Scientist: The target is a Microbacterium protein, polyketide cyclase / dehydrase and lipid transport, possibly just one domain of it: MSEPSADPPVGIPVDSGAGGDDGVAIRVARSGGIAGMTRRWSVQPSGGEAAHWIVLVEQCPWDEKVPRDTGADRYSWRIEVRIRRERHEQVIPEEHLLGPWRALVDAVQEADAGTTRI

The starting minibinder is: NEEEMQRRLNALFREYLGVVAVKIRLYNEIGRILRRIRALRRAGGPGAAEEIARLLRRKAEIEREAEVYSAIERAIFRQIRQVKQQHQQQ

Co-folded model of the target and the binder:
């Protein structure tokens, strides 16, 4: 199945060989707000660009617990990352999208806005 | 040629990562300020309102600085796109 939609599933095929996959896939989804809508952004950098994105991802504290905000009109952010065979996921309320999380989301949105994947 | 394009892109990405490092430090400081404000609101006491006001002013300063770096990030991404487009046009 080719990618007819804007949001392919997480899970990067190994296409350049059996080992040493340097691929990175990052997906960001913002859900909620008054309309309850979801928007998505993603980047799948290749080659030497992947290393730069890995640095951004590794600045984020994936192991820390993030308080959940259940406010009906608030945005919530889901951040999903695959680095080689490792997967990371975090859901962050808008009020807590700070530090490296904000930096990562900003970068993904900027890279996706130009339809260029970094 | 291709090697020159890659050198230019690598330099731009290194510059970008430097800007991100600054923004992460600024956002982390904002986080510390917010935790301090929350603690002051819980404890109360003499001077808490004045300290909260000072912390909010500091937070606003940091937010303005972070916005400057966000503009630099956008400029770097524009240059990255331009480098790629120039290579394709020849």
């Amino acid at each position: 199945m080719s990618e007819p939609s804007a949001d392919p599933p997480v899970g990067i095929p190994v296409d350049s060989g059996a080992g040493g996959d340097d691929g990175v896939a990052i997906r960001v989804a913002r859900s909620g707000g008054i309309a309850g809508m979801t928007r998505r952004w993603s980047v799948q950098p290749s080659g030497g660009e992947a290393a730069h994105w890995i640095v951004l991802v590794e600045q984020c504290p994936w192991d820390e617990k993030v308080p959940r905000d259940t406010g009906a009109d608030r945005y919530s952010w889901r951040i999903e990352v695959r680095i080689r065979r490792e997967r990371h996921e975090q859901v962050i309320p808008e009020e807590h999208l700070l530090g490296p999380w904000r930096a990562l989301v900003d970068a993904v949105q900027e890279a996706d806005a130009g339809t260029t994947r970094i | 040629n291709e090697e020159e394009m890659q050198r230019r892109l690598n330099a731009l990405f290194r510059e970008y990562l430097g800007v991100v490092a600054v923004k992460i430090r600024l956002y982390n400081e904002i986080g510390r300020i917010l935790r301090r404000i929350r603690a002051l609101r819980r404890a109360g006491g003499p001077g808490a309102a004045e300290e909260i006001a000072r912390l909010l002013r500091r937070k606003a300063e940091i937010e303005r600085e972070a916005e400057v770096y966000s503009a630099i990030e956008r400029a770097i991404f524009r240059q990255i796109r331009q480098v790629k487009q120039q290579h394709q046009q020849q």

Colleague: All the structures here, and all the effects on binding, are computed predictions rather than measurements.

Scientist: What happens when binder Asn10, in helix 1, goes to Thr?

Colleague: The mutant ranks about the same, so the baseline keeps Asn. Either small polar side chain only grazes target His52. Elsewhere, binder Arg74 comes to rest against target Glu110, while binder Arg81 loses its salt bridge to that residue.

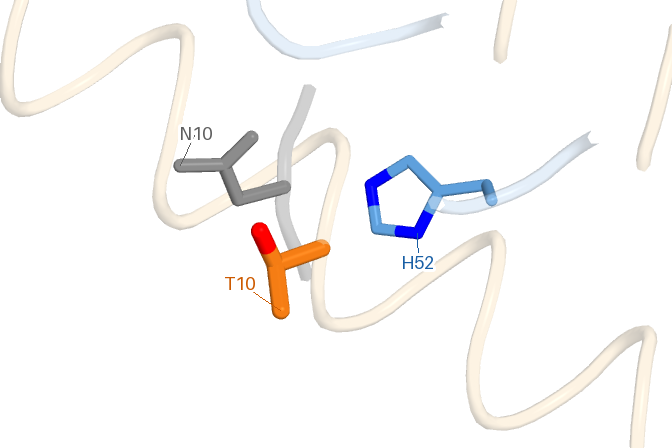
Binder Asn10 to Thr beside target His52, with the old side chain gray, the new one orange and the target blue. Each close-up shows one of several predicted models, with close polar atoms joined by dashes; only those that persist from model to model count as bonds in the text.

Scientist: And Phe13 to Asn, in the same helix?

Colleague: That ranks far worse. The Phe ring lies against target Glu49 and His52, and with Asn the binder has no reliable placement. A short polar amide probably cannot replace the ring's broad nonpolar surface.

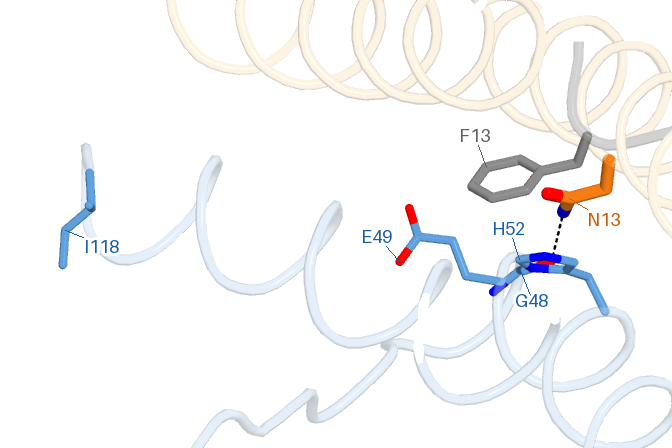
Binder Phe13 to Asn, with target Gly48, Glu49, His52 and Ile118.

Scientist: What about Tyr27 to Glu, farther along helix 1?

Colleague: It is predicted to bind more weakly. Tyr covers the target loop at Leu98 and Gly99, whereas the mutant's position is uncertain. A charged carboxylate is plausibly a poor substitute for a ring against those uncharged residues.

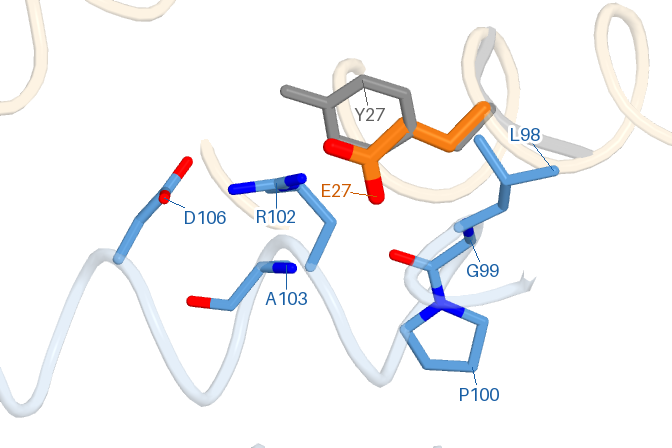
Binder Tyr27 to Glu, overlaid on the baseline pose, with target Leu98, Gly99, Arg102 and Asp106.

Scientist: In helix 2, how does Arg81 to Glu fare?

Colleague: It ranks better and becomes the baseline. The salt bridge from Arg to target Glu110 goes, and Glu makes no lasting contact. Elsewhere, however, binder Tyr16 gains a hydrogen bond to target Glu110, binder Tyr27 gains one to target Asp106, and binder Ile24 meets target Ala103. The benefit may therefore be indirect.

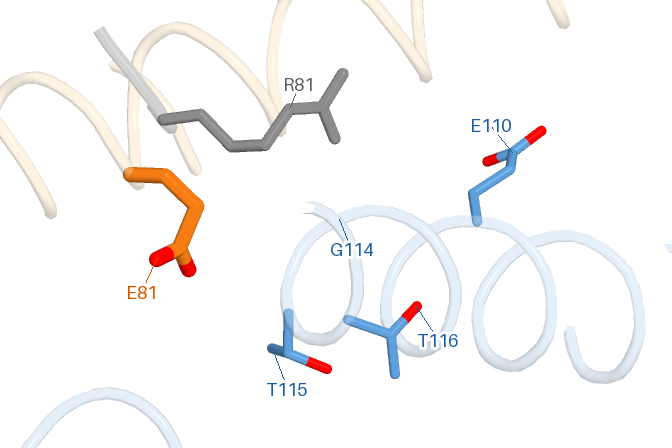
Binder Arg81 to Glu, with target Glu110, Gly114, Thr115 and Thr116.

Scientist: Suppose Tyr16 to Leu in helix 1 comes with Phe77 to Arg and Glu81 to Arg in helix 2.

Colleague: Predicted binding is tighter, and all three carry forward. Tyr16 lay against target Ala107 and hydrogen-bonded to Glu110, while Leu has no consistent partner. Arg77 keeps Phe's contacts with target Trp53 and Glu110 and exchanges Ala111 for Ala107. The restored Arg81 only brushes Glu110, and binder Glu73 no longer sits near that like charge. Arg77's long stem and positive tip may suit this partly nonpolar, partly acidic patch, but no single mutation can take the credit.

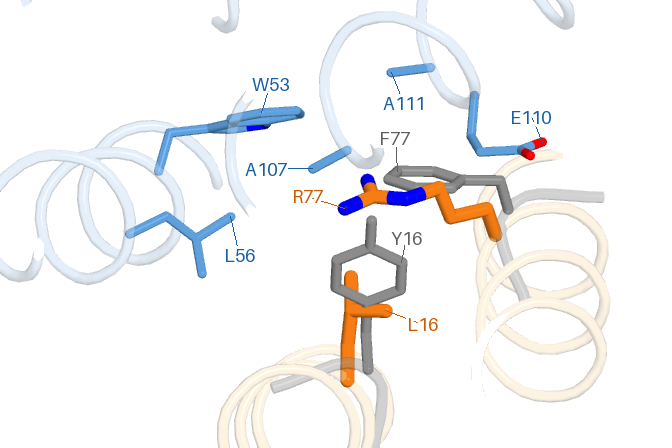
Binder Phe77 to Arg and Tyr16 to Leu, with target Trp53, Leu56, Ala107, Glu110 and Ala111.

Scientist: What does Arg77 to Ile do?

Colleague: The mutant ranks far worse. Arg spans target Trp53, Ala107 and Glu110, and with Ile no dependable complex emerges. Since Phe also made contacts here, the shorter, branched Ile may lack reach as well as charge.

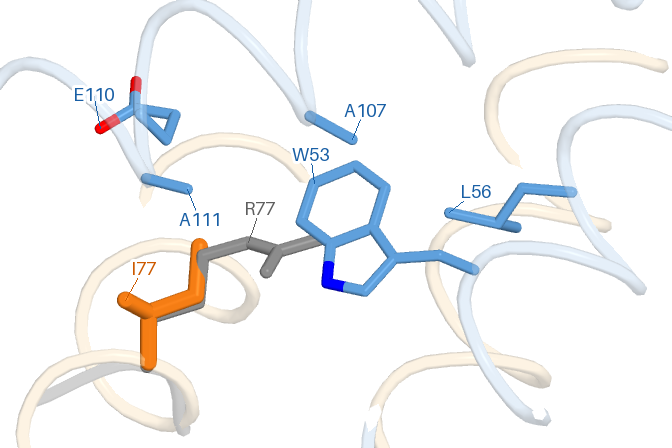
Binder Arg77 to Ile, overlaid on the baseline pose, with target Trp53, Ala107 and Glu110.

Scientist: And Arg74 to Lys, a turn earlier in helix 2?

Colleague: The ranking is essentially unchanged, and Arg stays. Lys still leans on target Glu110 but lacks Arg's salt bridge to it, which suggests that this bridge adds little.

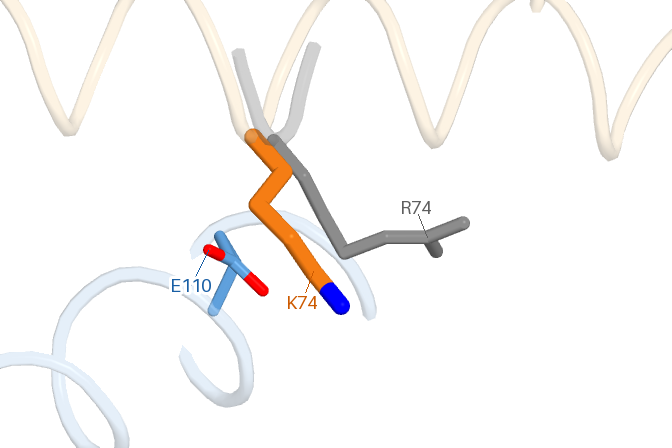
Binder Arg74 to Lys beside target Glu110.

Scientist: How about Phe13 to Leu, Lys23 to Gln and Ile24 to Tyr, all in helix 1?

Colleague: Together they are predicted to bind much more weakly. In the baseline, Phe13 rests on target Glu49 and His52, Lys23 forms a salt bridge with target Asp106, and Ile24 fits against target Gln59, Pro100 and Ala103. The mutant cannot be placed with confidence. Losing the charge or crowding position 24 could be responsible, but the effects are not separable here.

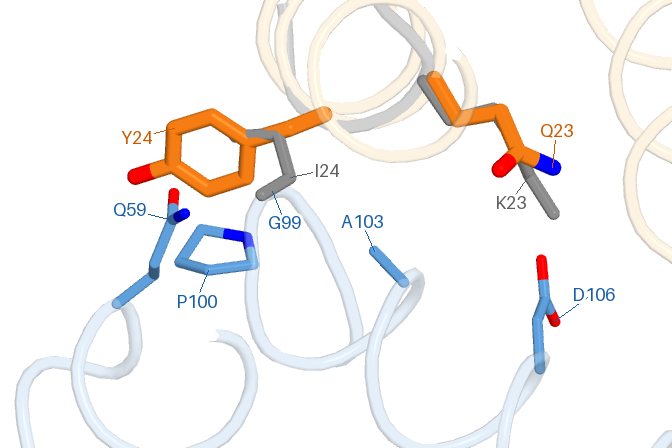
Binder Ile24 to Tyr and Lys23 to Gln, overlaid on the baseline pose, with target Gln59, Pro100, Ala103 and Asp106.

Scientist: What comes of Asn10 to Ser and Ile30 to Trp in helix 1, plus Lys84 to His in helix 2?

Colleague: That combination ranks far worse. Asn10 and Ile30 only skim target His52 and Leu98, respectively, while Lys84 makes a salt bridge with target Glu49. The mutant's docking is unresolved. Mostly neutral His would probably weaken the bridge, and Trp may be too bulky, though neither is isolated.

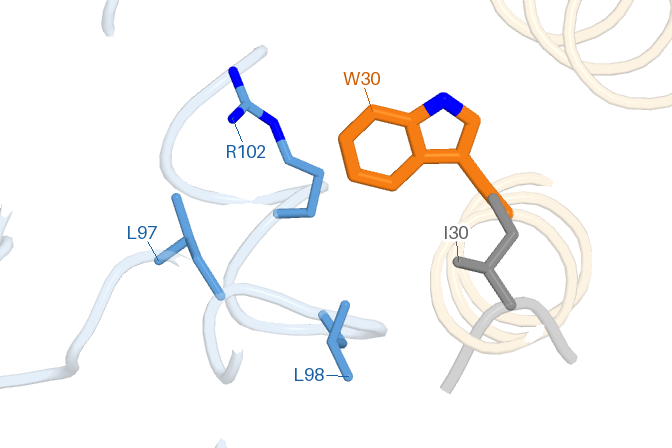
Binder Ile30 to Trp, with target Leu97, Leu98 and Arg102.

Scientist: What does Phe13 to Asn do on the present baseline?

Colleague: Again it ranks far worse. Where Phe sits firmly on target Glu49 and His52, Asn makes only glancing contact with them and with Gly48. That fits a need for nonpolar packing here.

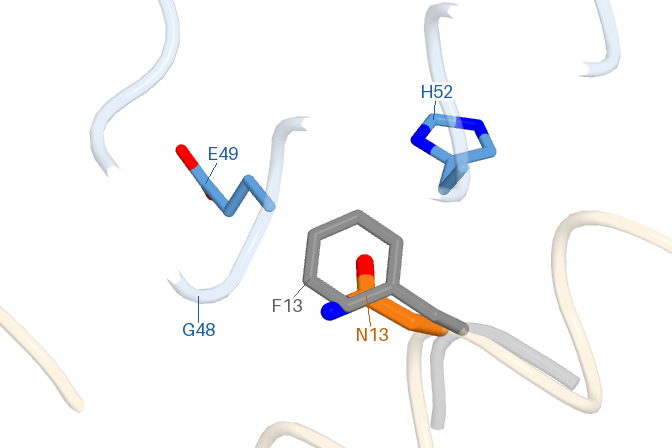
Binder Phe13 to Asn, with target Gly48, Glu49 and His52.

Scientist: And Phe13 to Tyr, Tyr27 to Phe and Lys84 to Phe together?

Colleague: Much weaker binding is predicted, with no trustworthy arrangement of the complex. Tyr27 lies along target Gly99, Arg102 and Ala103 and hydrogen-bonds to Asp106, a bond the Phe side chain cannot make. Phe84 cannot form the salt bridge to target Glu49, and Tyr13 adds a hydroxyl to the ring beside Glu49 and His52. Any of these could contribute.

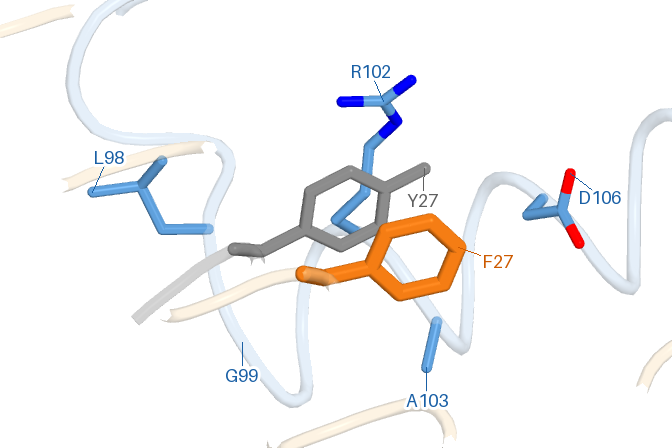
Binder Tyr27 to Phe, with target Gly99, Arg102, Ala103 and Asp106.

Scientist: What if Leu17 to Lys, in helix 1, joins Lys23 to Tyr and Arg77 to Tyr?

Colleague: This mutant ranks far worse. Leu17 nestles against target Val55 and Leu56, but Lys finds no stable contact. Tyr23 touches target Ala103 in place of the salt bridge to Asp106. Tyr77 keeps target Ala107 and Glu110 and hydrogen-bonds to His52, but leaves Trp53. Binder Tyr27 also loses its bond to Asp106. The new contacts apparently fail to repay the combined losses.

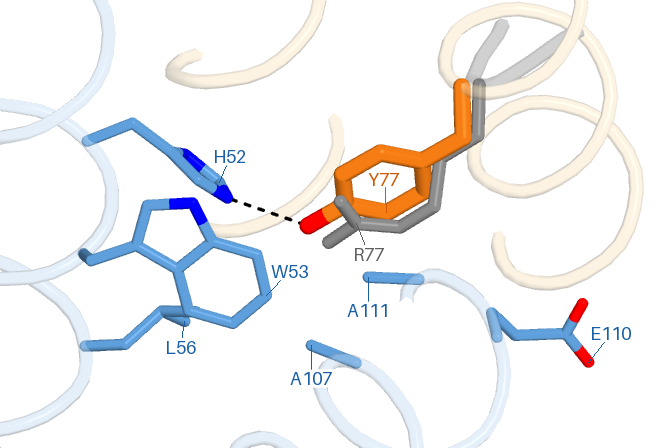
Binder Arg77 to Tyr, with target His52, Trp53, Ala107 and Glu110.

Scientist: How does Tyr27 to Trp do alone?

Colleague: It is expected to bind far more weakly, and its position on the target is unclear. The larger ring may not fit along target Gly99, Arg102 and Ala103, and it lacks the hydroxyl that Tyr can offer Asp106. Being aromatic seems insufficient.

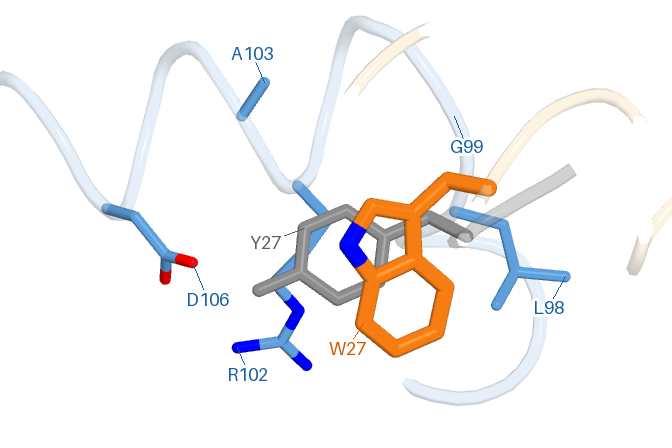
Binder Tyr27 to Trp, with target Gly99, Arg102, Ala103 and Asp106.

Scientist: And Leu34 to Phe, later in helix 1?

Colleague: It ranks worse. Leu sits against target Leu98, which Phe hardly reaches despite its size. The flat ring probably matches that loop residue less well than a branched aliphatic side chain does.

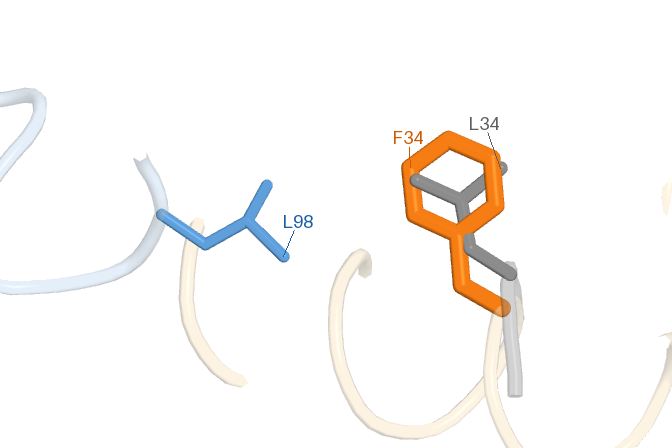
Binder Leu34 to Phe beside target Leu98.

Scientist: What about Glu73 to Arg in helix 2?

Colleague: The prediction is for much weaker binding. Glu has only faint contact with target Asp106 and Ala107, and the Arg mutant has no reliable pose. A positive charge might seem suited to this acidic area, so the contacts do not explain the result.

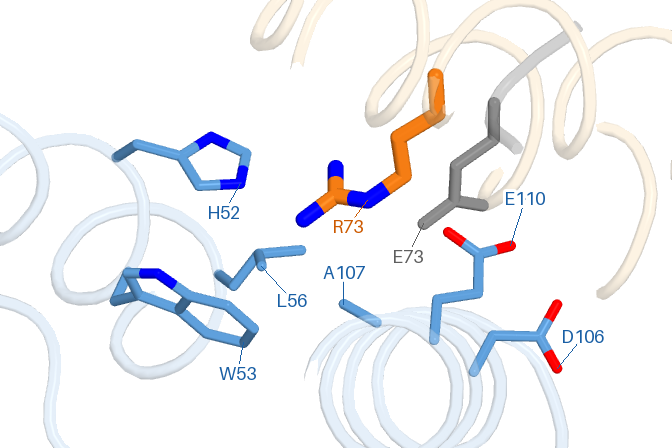
Binder Glu73 to Arg, with target Trp53, Leu56, Asp106, Ala107 and Glu110.

Scientist: Suppose Phe13 to Ile, Arg74 to Asn and Lys84 to Asp are combined.

Colleague: They rank far worse, leaving the binding geometry uncertain. Ile reshapes the side chain that meets target Glu49 and His52, Asn removes the charge paired with target Glu110, and Asp puts a negative charge where Lys paired with Glu49. Repulsion there is plausible, but the blame cannot be assigned.

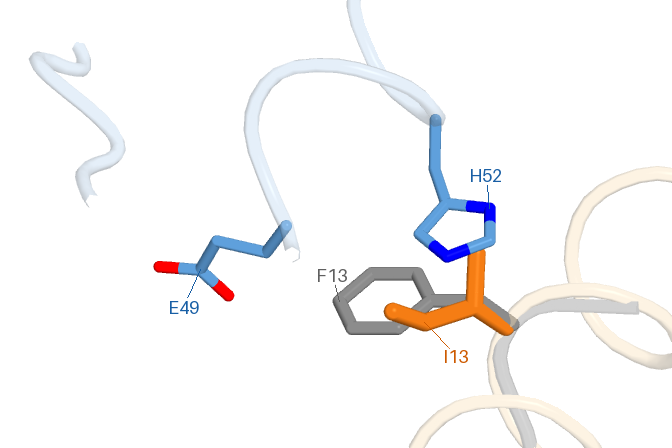
Binder Phe13 to Ile, overlaid on the baseline pose, with target Glu49 and His52.

Scientist: What does Phe13 to Leu do by itself?

Colleague: It is predicted to bind more tightly and becomes the baseline. Leu keeps the contacts with target Glu49 and His52, and binder Leu9 now meets target Gly48. A smaller hydrophobic side chain may let the helix settle closer. This also suggests that the earlier mutant containing Leu13 suffered from Gln23, Tyr24 or both.

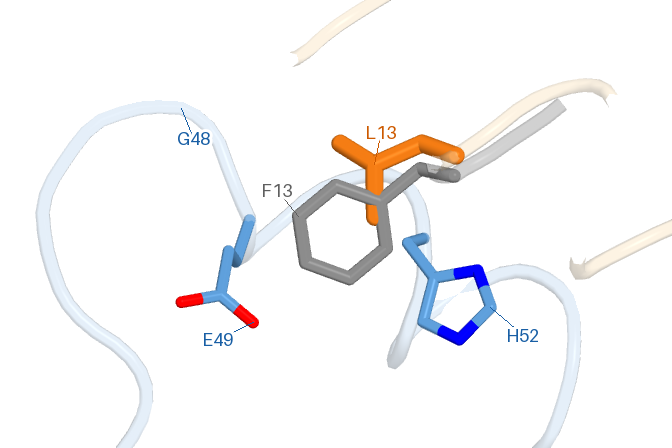
Binder Phe13 to Leu, with target Gly48, Glu49 and His52.

Scientist: And Lys84 to Thr?

Colleague: That ranks far worse, so Lys stays. Short, neutral Thr cannot make the salt bridge to target Glu49, and the mutant has no well-defined placement. The bridge probably matters, consistent with the combinations that put His, Phe or Asp here.

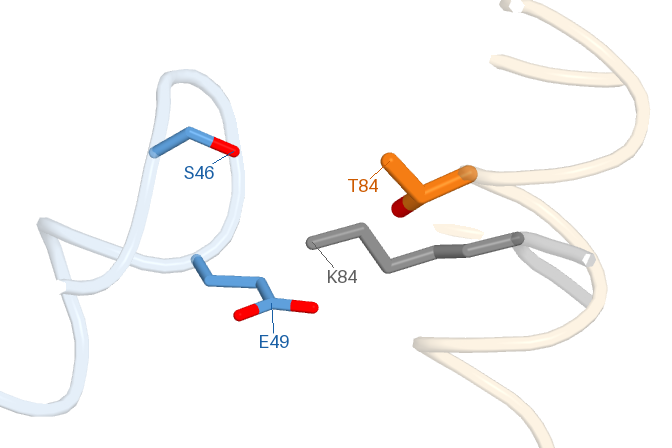
Binder Lys84 to Thr, with target Ser46 and Glu49.

Scientist: Which design is best overall?

Colleague: The one carrying Phe13 to Leu, Tyr16 to Leu and Phe77 to Arg, with position 81 back at its original Arg. It ranks far better than the start, and its interface is predicted with confidence. Its sequence is: NEEEMQRRLNALLRELLGVVAVKIRLYNEIGRILRRIRALRRAGGPGAAEEIARLLRRKAEIEREAEVYSAIERAIRRQIRQVKQQHQQQ

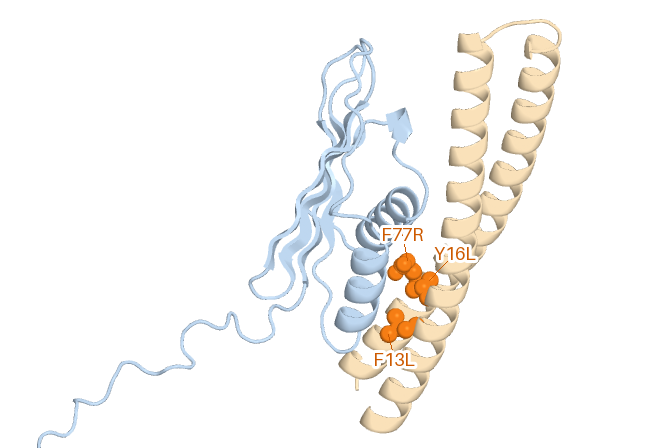
The whole final complex, with the target pale blue, the binder pale orange and the side chains that differ from the start as orange spheres.

Scientist: So what does this target want from a binder?

Colleague: The predictions favor an aliphatic stripe along helix 1. Binder Leu9, Leu13, Leu16, Leu17 and Val20 cover the target from Gly48 to Leu56, with His52 a shared partner. Binder Ile24 fits among target Gln59, Gly99, Pro100 and Ala103, and binder Leu34 meets target Leu98. Beside that stripe, target Asp106 takes a salt bridge from Lys23 and a hydrogen bond from Tyr27.

On helix 2, they favor long, positive side chains at two places: Arg77 across target Trp53, Ala107 and Glu110, and Lys84 paired with target Glu49. Salt bridges to Glu110 from binder positions 74 and 81 appear dispensable.

They argue against polar Asn at binder position 13, Glu or Trp at 27, Phe at 34, Arg at 73, Ile at 77 and losing the positive charge at 84. Replacing Leu17, Lys23 or Ile24 also looks risky, although that evidence comes only from combined mutations.